Mutational analysis of a minibinder against UPF0235 protein DCC73_08465

The target is the UPF0235 protein DCC73_08465 from Pseudomonadota: MADQRAVPWQPEKDGLAVILRVTPKGGRDCLEGLAIDAAGRQTLKIRVAAPPEDGKANAAVCALLAKAFGVAKSAVRITRGELARDKRALIEGDAEALAKTAERLFGESV

The starting design is a minibinder of 65 residues: SPEAERRYFLEAKRVLRRVGASGKVTLEEFQILTSRLASKMPKKYWEAFYDAADEIEVEMARAAQ

Folding the sequences together gives this model.
């Protein structure tokens, strides 16, 4: 009960805000699921092949989120931490519908 | 050369540890430094390098509490 962590997404007026942790690694760009950061907060882990400060990394993050949520890439933008590993993205759209999608994708993982 | 690349990797890790332990940088500044150093080494070192950075970030978070 007291240990239940808030999910790393929050409905907002214009869409869904998502808290991300970017992990630069070789291999494919992909969503790796939920993880706990050093401060005990949940984040959505994303693997990218480029360093997090690189614009290519941000483009890859936006592309991955757009594909997963079924939205246009232009509907996803980085709103905080553009040069950092800890980032915040906004997915524009119907916030309630997007939150339901996030729950389906990550809410009860295997 | 492969030897020079390995030396850079090892020295970059030392720099990260020193900066992370210093109490003089924010987490964001540390992450930016991490990525700048990583961009100058072959990708084969990235997993080990970012693993080391992750450990230092935990230490930084603990020191800040």
């Amino acid at each position: 009960m007291a240990d239940q962590r808030a999910v790393p997404w929050q409905p907002e007026k214009d869409g869904l805000a998502v808290i991300l942790r970017v992990t630069p690694k070789g291999g494919r760009d992909c969503l790796e699921g939920l993880a706990i950061d050093a401060a005990g907060r949940q984040t959505l882990k994303i693997r990218v092949a480029a360093p997090p400060e690189d614009g290519k990394a941000n483009a890859a993050v936006c592309a991955l989120l757009a594909k997963a949520f079924g939205v246009a890439k232009s509907a996803v933008r980085i709103t905080r931490g553009e040069l950092a590993r800890d980032k915040r993205a906004l997915i524009e759209g119907d916030a309630e519908a997007l939150a339901k999608t996030a729950e389906r994708l990550f809410g009860e993982s295997v | 050369s492969p030897e020079a690349e390995r030396r850079y990797f090892l020295e970059a890790k030392r720099v990260l540890r020193r900066v992370g332990a210093s109490g003089k940088v924010t987490l964001e500044e540390f992450q930016i430094l991490t990525s700048r150093l990583a961009s100058k080494m072959p990708k084969k070192y990235w997993e080990a390098f970012y693993d080391a950075a992750d450990e230092i970030e935990v230490e930084m978070a603990r020191a800040a509490q």

All structures and effects on binding described here are computed rather than measured.

D51E+A52L is predicted, relative to the starting design, to benefit binding. Neither position, both in binder helix 3, makes lasting contact with the target before or after mutation, so the contacts do not explain the gain. This variant becomes the template, the best design so far, on which new variants are built and against which they are judged.

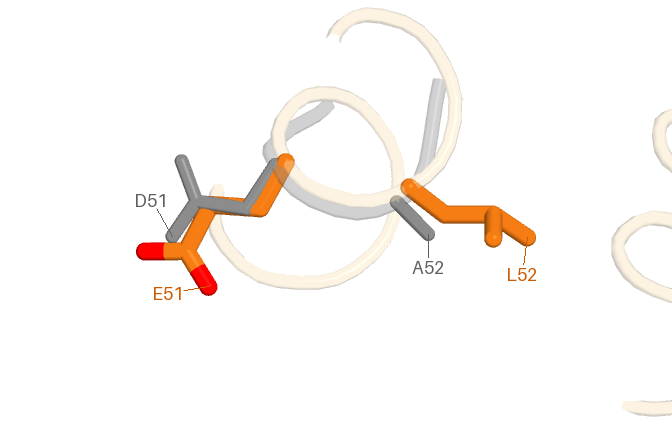
D51E+A52L is shown with old side chains in gray and new ones in orange; target residues, blue in the close-ups, are too distant to appear here. Dashes in these pictures mark polar contacts in a single prediction; the text goes by what most predictions agree on, which may be fewer bonds.

Swapping in L27F+K43A is predicted to leave binding about as good as before. Binder L27, in helix 2, gives up a marginal contact with target D86, and binder K43, in helix 3, loses its hydrogen bond to the backbone of target A49. Both interactions appear dispensable, and the template is kept.

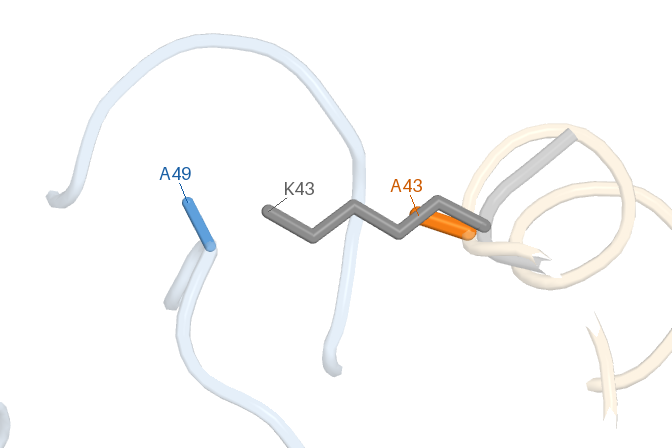
K43A is shown with target A49.

For S39Y+A61N, the computed verdict is unfavorable. The tyrosine in helix 2 rests on target P51, where serine lay against P52, and the asparagine in helix 3 turns a faint contact with target A38 into packing and a backbone hydrogen bond. An added hydrogen bond thus guarantees no improvement, although either mutation could be responsible.

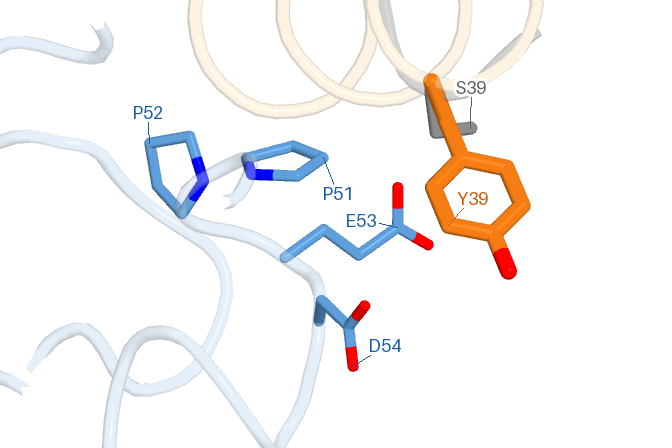
S39Y is shown with target P51, P52, E53 and D54.

Q31N+A38I, in short, is expected to bind far worse. In the template, binder Q31 in helix 2 lies against target A84, R85 and D86, hydrogen bonding to the backbone of the latter two and to the D86 side chain. Binder A38 only grazes target P52. The variant cannot be placed reliably on the target, perhaps because asparagine is too short for those bonds, though the bulkier isoleucine may contribute.

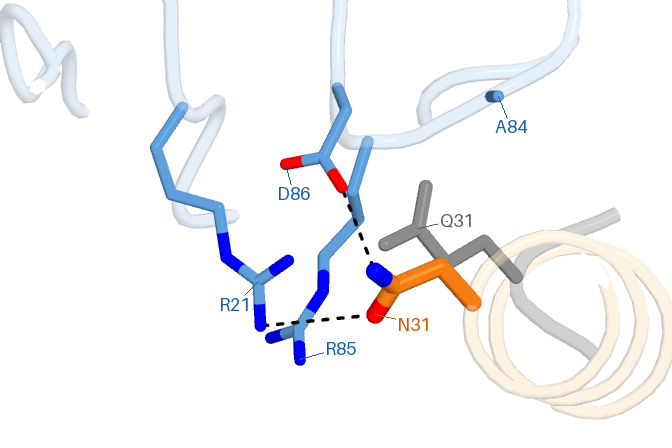
Q31N is shown with target R21, A84, R85 and D86.

The predicted effect of L27Q+A38M is weaker binding. Binder Q27 makes no persistent contact, while M38 reaches target P24. Binder S35 and R36 gain contacts with target E53, including a salt bridge from R36, but binder S39 loses target P52 and binder W46 loses target K25 and P52. The longer methionine may be displacing neighboring packing.

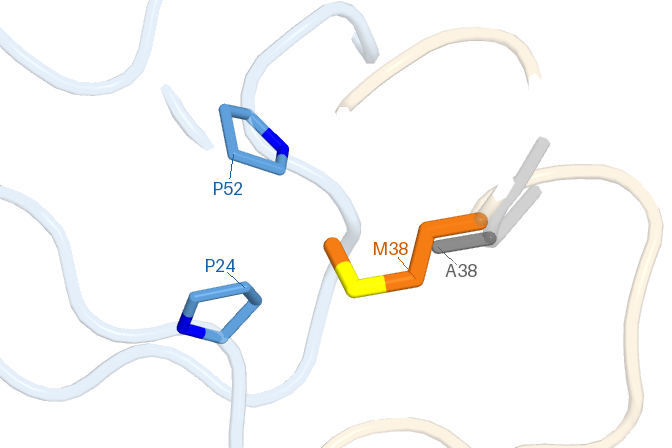
A38M is shown with target P24 and P52.

V58K is predicted to be neutral for binding relative to the template, which stays unchanged. Valine and lysine alike only brush target A38, suggesting that this helix 3 position is peripheral enough to tolerate a charge.

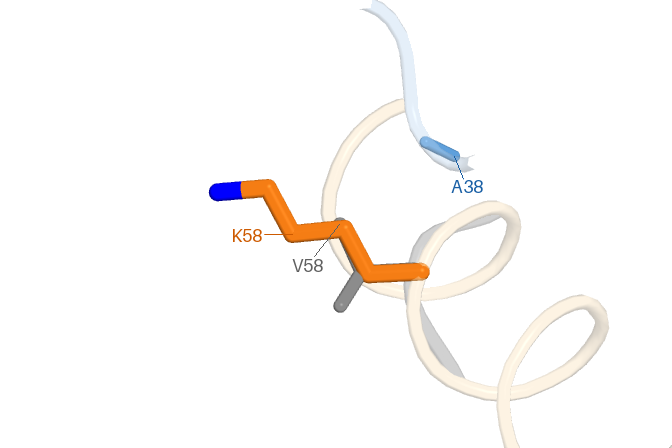
V58K is shown with target A38.

Introducing I32F+A38Y is expected to give a much weaker binder. In the template, binder I32 makes a hydrophobic contact with target L83, and binder A38 sits at the edge of target P52. With both replaced, no credible binding mode emerges. Aromatic rings may crowd this face of helix 2, but their separate effects are unresolved.

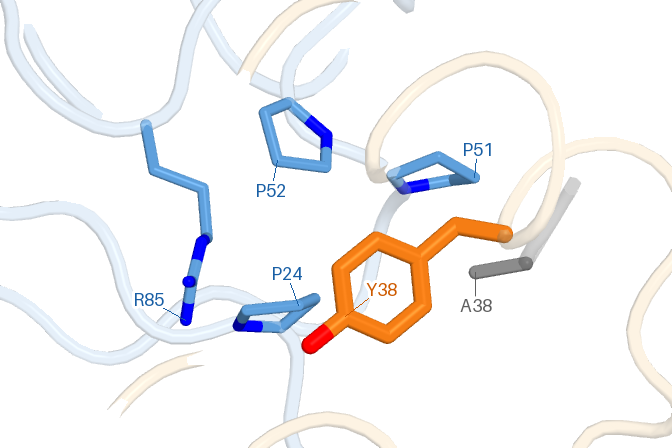
A38Y is shown with target P24, P51, P52 and R85.

For Q31E, the predicted verdict is strongly unfavorable. The hydrogen bonds to target R85 and D86 give way to a complex with no dependable geometry. Glutamate matches glutamine in length, but lacks its amide donor and would put a negative charge beside target D86. The site therefore seems to need the amide chemistry itself.

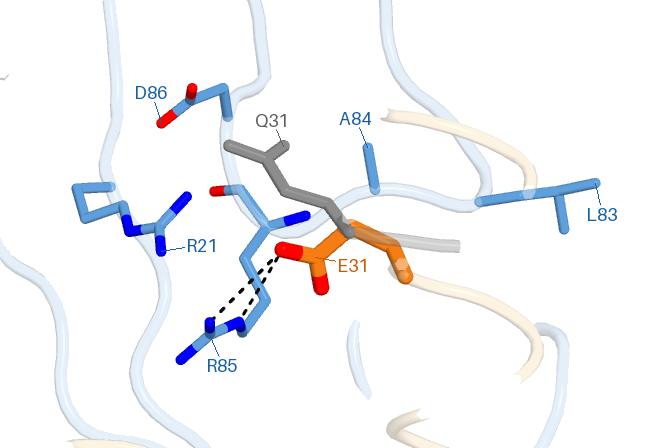
Q31E is shown with target R21, L83, A84, R85 and D86.

In brief, S39L+Y50L makes predicted binding much worse. Binder Y50, in helix 3, originally covers target T23, P24 and R85, and binder S39 meets target P52; the variant has no well-defined position on the target. Leucine may substitute poorly for a flat ring against proline and arginine, although added bulk at binder position 39 could also matter.

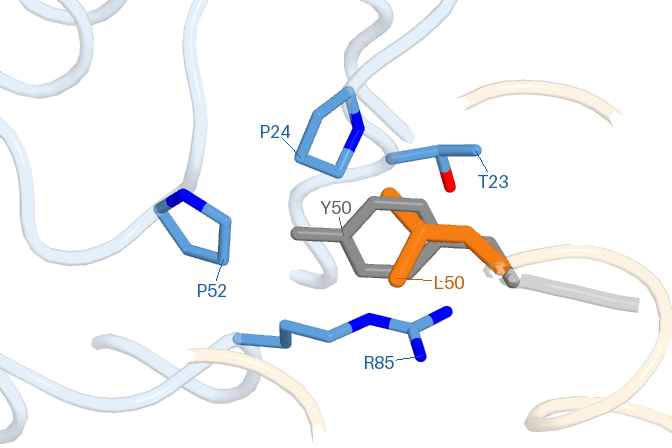
Y50L is shown with target T23, P24, P52 and R85.

The expected effect of I32R is far weaker binding. Isoleucine rests against target L83, whereas the arginine variant yields no trustworthy complex. A long, charged side chain is probably a poor partner for this nonpolar surface.

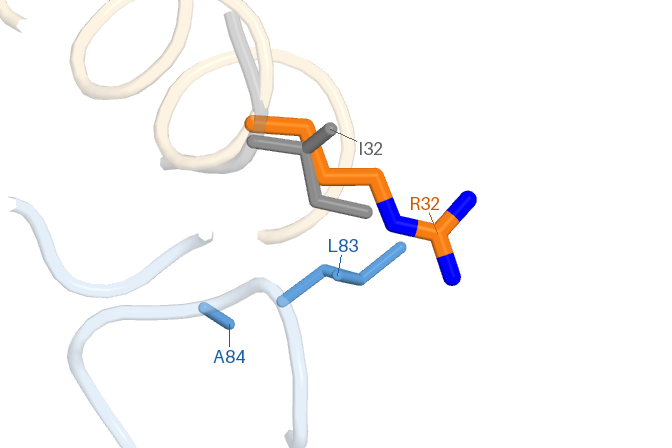
I32R is shown with target L83 and A84.

S35W+A53D is predicted to be beneficial for binding, and both mutations enter the template. In helix 2, binder S35 only skims target P52, L83 and R85, whereas tryptophan lies against these and target P24, A57, A84 and K87. In helix 3, aspartate turns a slight contact with target R85 into salt bridges with both R21 and R85. Binder E28 also pairs with target R80, while binder Q31 and I32 lose packing on target R85 and L83, respectively, and binder K43 loses its hydrogen bond. The gain could reflect greater burial, charge pairing or both.

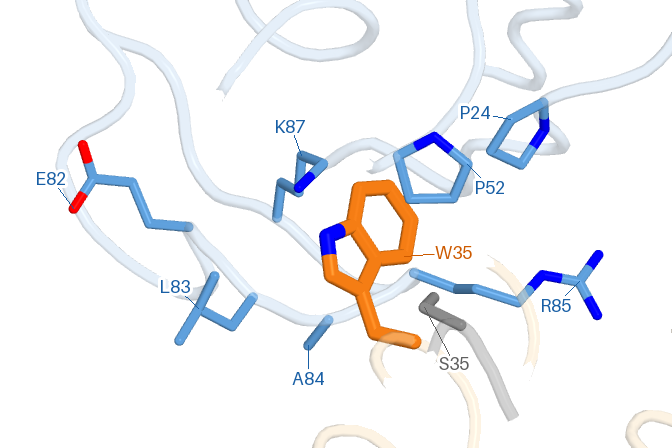
S35W is shown with target P24, P52, L83, A84, R85 and K87.

Swapping in A64Q is predicted to give an equally good binder. Neither residue engages the target from this site at the end of helix 3, and the mutation is not retained.

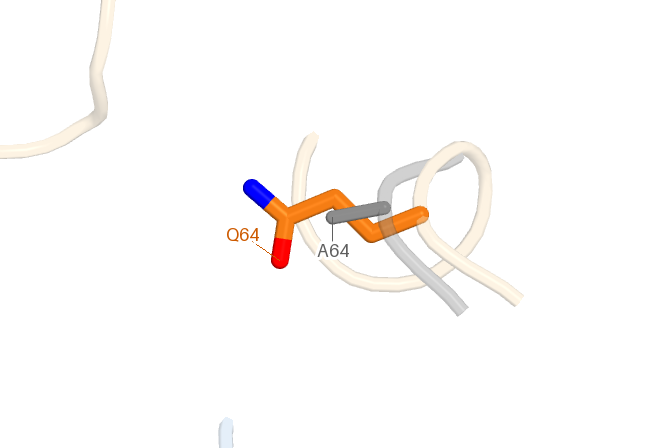
A64Q is shown, with no target residue near enough to draw.

For A38Y alone, the modelled verdict is unfavorable. Where alanine scarcely reached target P52, tyrosine contacts both P24 and P52, and binder K43 regains its hydrogen bond. However, binder Y50 loses target P24 and R85, and binder E28 loses its salt bridge. The new ring plausibly competes with Y50 for the same surface.

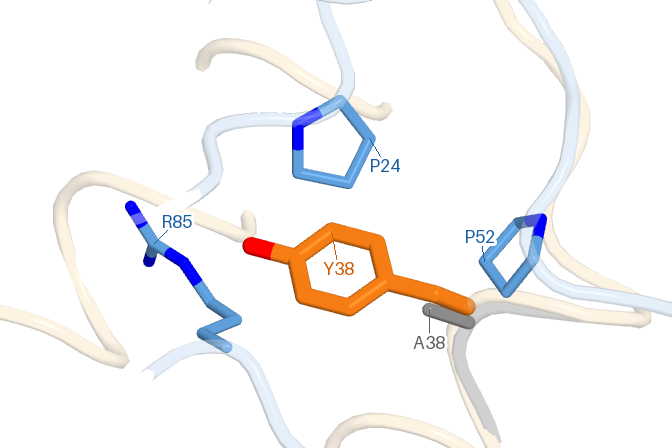
A38Y is shown beside target P24, P52 and R85.

Put briefly, Q31D+Y50Q is expected to bind far worse. It replaces both the amide that bonds to target R85 and D86 and the ring that covers target T23, P24 and R85, and no convincing arrangement is found. An acid at binder position 31 may again clash electrostatically with target D86, but the two mutations cannot be separated.

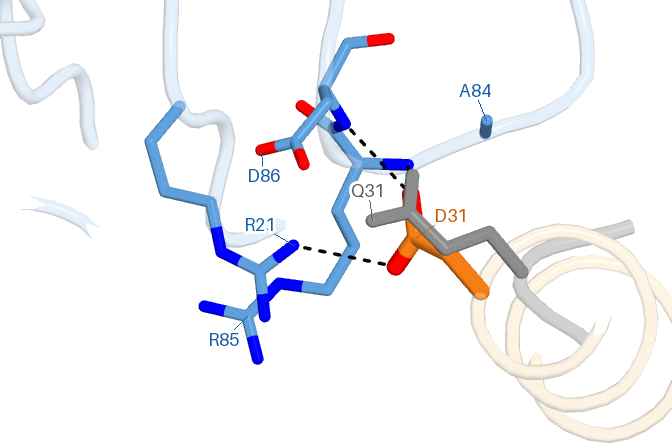
Q31D is shown with target R21, A84, R85 and D86.

The computed effect of S39G+D54E is a large loss of binding strength. Binder D54, in helix 3, bridges target R21 and R85, whereas glutamate keeps only R85. Glycine reduces the serine's packing on target E53 to glancing contacts with P52 and E53. A new hydrogen bond from binder W35 to the target P52 backbone and extra packing by binder W46 do not compensate. The acid's length may matter, and glycine may also loosen helix 2.

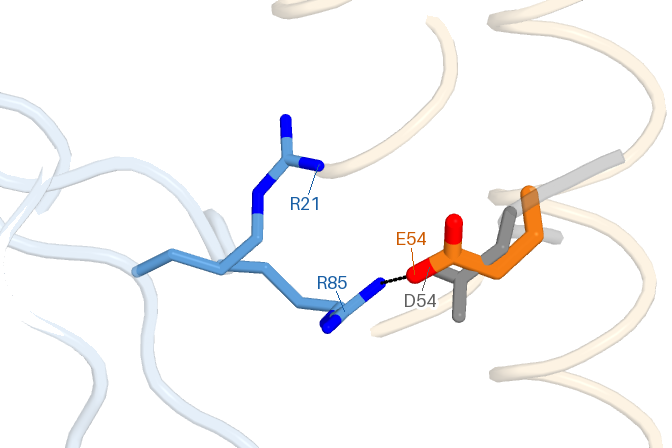
D54E is shown with target R21 and R85.

P2E+D53A is predicted, relative to the template, to be highly detrimental to binding. Binder position 2, in helix 1, has no stable target contact in either form, while alanine at 53 abolishes the salt bridges to target R21 and R85. Binder E28 and Y50 also lose contacts, although I32, W35 and K43 gain some. Removal of the aspartate is the more plausible cause, though it is not isolated.

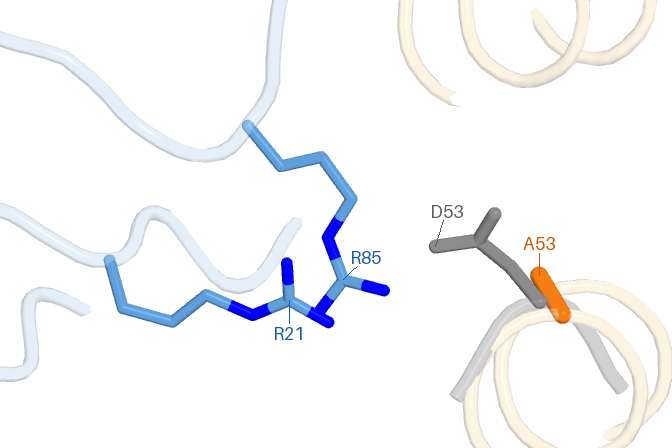
D53A is shown with target R21 and R85.

Substituting A38V+D54F is expected to leave a far weaker binder. Valine, like alanine, hardly meets target P52. Phenylalanine forfeits the salt bridges to target R21 and R85 and instead settles against target A38, as does binder V58. Binder E57 is no longer close to the like charge of target D86, but neither this nor the nonpolar contacts appear to make up for the lost charge pairing.

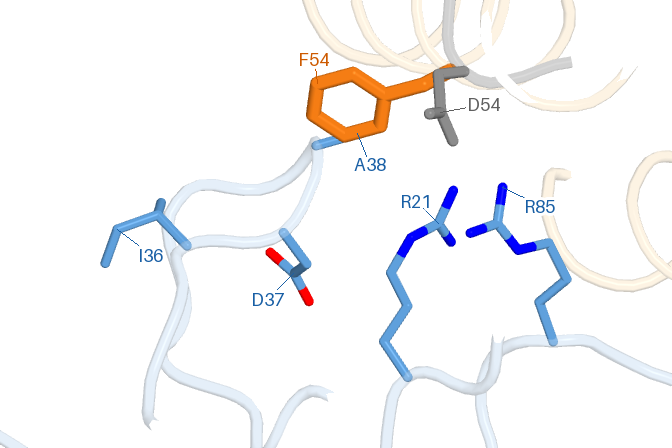
D54F is shown with target R21, I36, D37, A38 and R85.

For W35N, the computed verdict is strongly favorable, and the variant becomes the template. Asparagine gives up most of the tryptophan's broad packing, keeping target P52 and adding a hydrogen bond to the backbone of target L83. Binder Q31 recovers target R85 and binder I32 closes onto target L83 and A84, although binder E28 loses its salt bridge. A compact amide probably satisfies the target backbone while letting helix 2 sit more snugly.

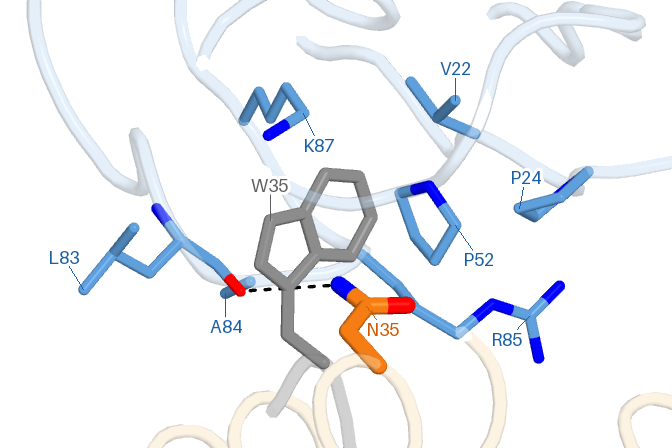
W35N is shown with target P24, P52, L83, A84, R85 and K87.

N35D+E47V, in short, is predicted to bind much worse. In the template, binder N35 bonds to the target L83 backbone and binder E47, in helix 3, lies along target K25; the variant's placement is too uncertain to assign contacts. Aspartate lacks the amide donor, and valine removes an acid beside a lysine, so either could account for the decline.

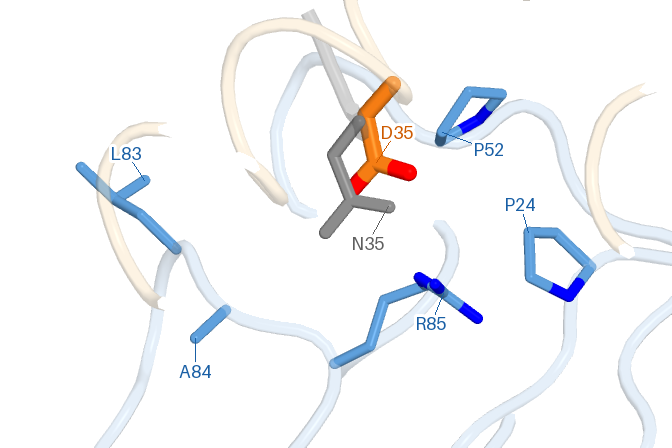
N35D is shown with target P24, P52, L83, A84 and R85.

The best design overall carries S35N+D51E+A52L+A53D, has a confidently modelled interface and is predicted to bind far better than the starting design: SPEAERRYFLEAKRVLRRVGASGKVTLEEFQILTNRLASKMPKKYWEAFYELDDEIEVEMARAAQ

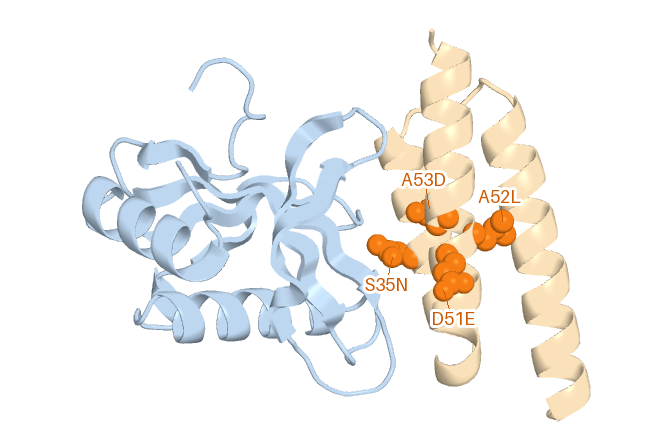
The final complex is shown with the target in pale blue, the binder in pale orange and side chains that differ from the start as orange spheres.

On binder helix 2, the predictions favor neutral amides at Q31 and N35, which hydrogen bond to the target backbone between L83 and D86, and an aliphatic I32 against target L83 and A84. Single mutations support all three choices. On helix 3, they favor aspartates at 53 and 54 facing target R21 and R85, and an aromatic Y50 over target T23, P24 and R85, although this evidence comes from paired mutations. Binder W46, spanning target P24, K25 and A50 to P52, and binder E57, paired with target R21, also line the interface but are never varied. Binder E51 and L52 are favored together for reasons the contacts do not reveal.

The predictions disfavor an acid at binder position 31, arginine at 32, tryptophan in place of asparagine at 35 and large side chains at 38. Less certainly, they disfavor replacing binder S39 or E47, whereas the substitutions at 43, 58 and 64 make little difference. Overall, they favor well-placed amides and short acids matched to the target's arginines over added bulk.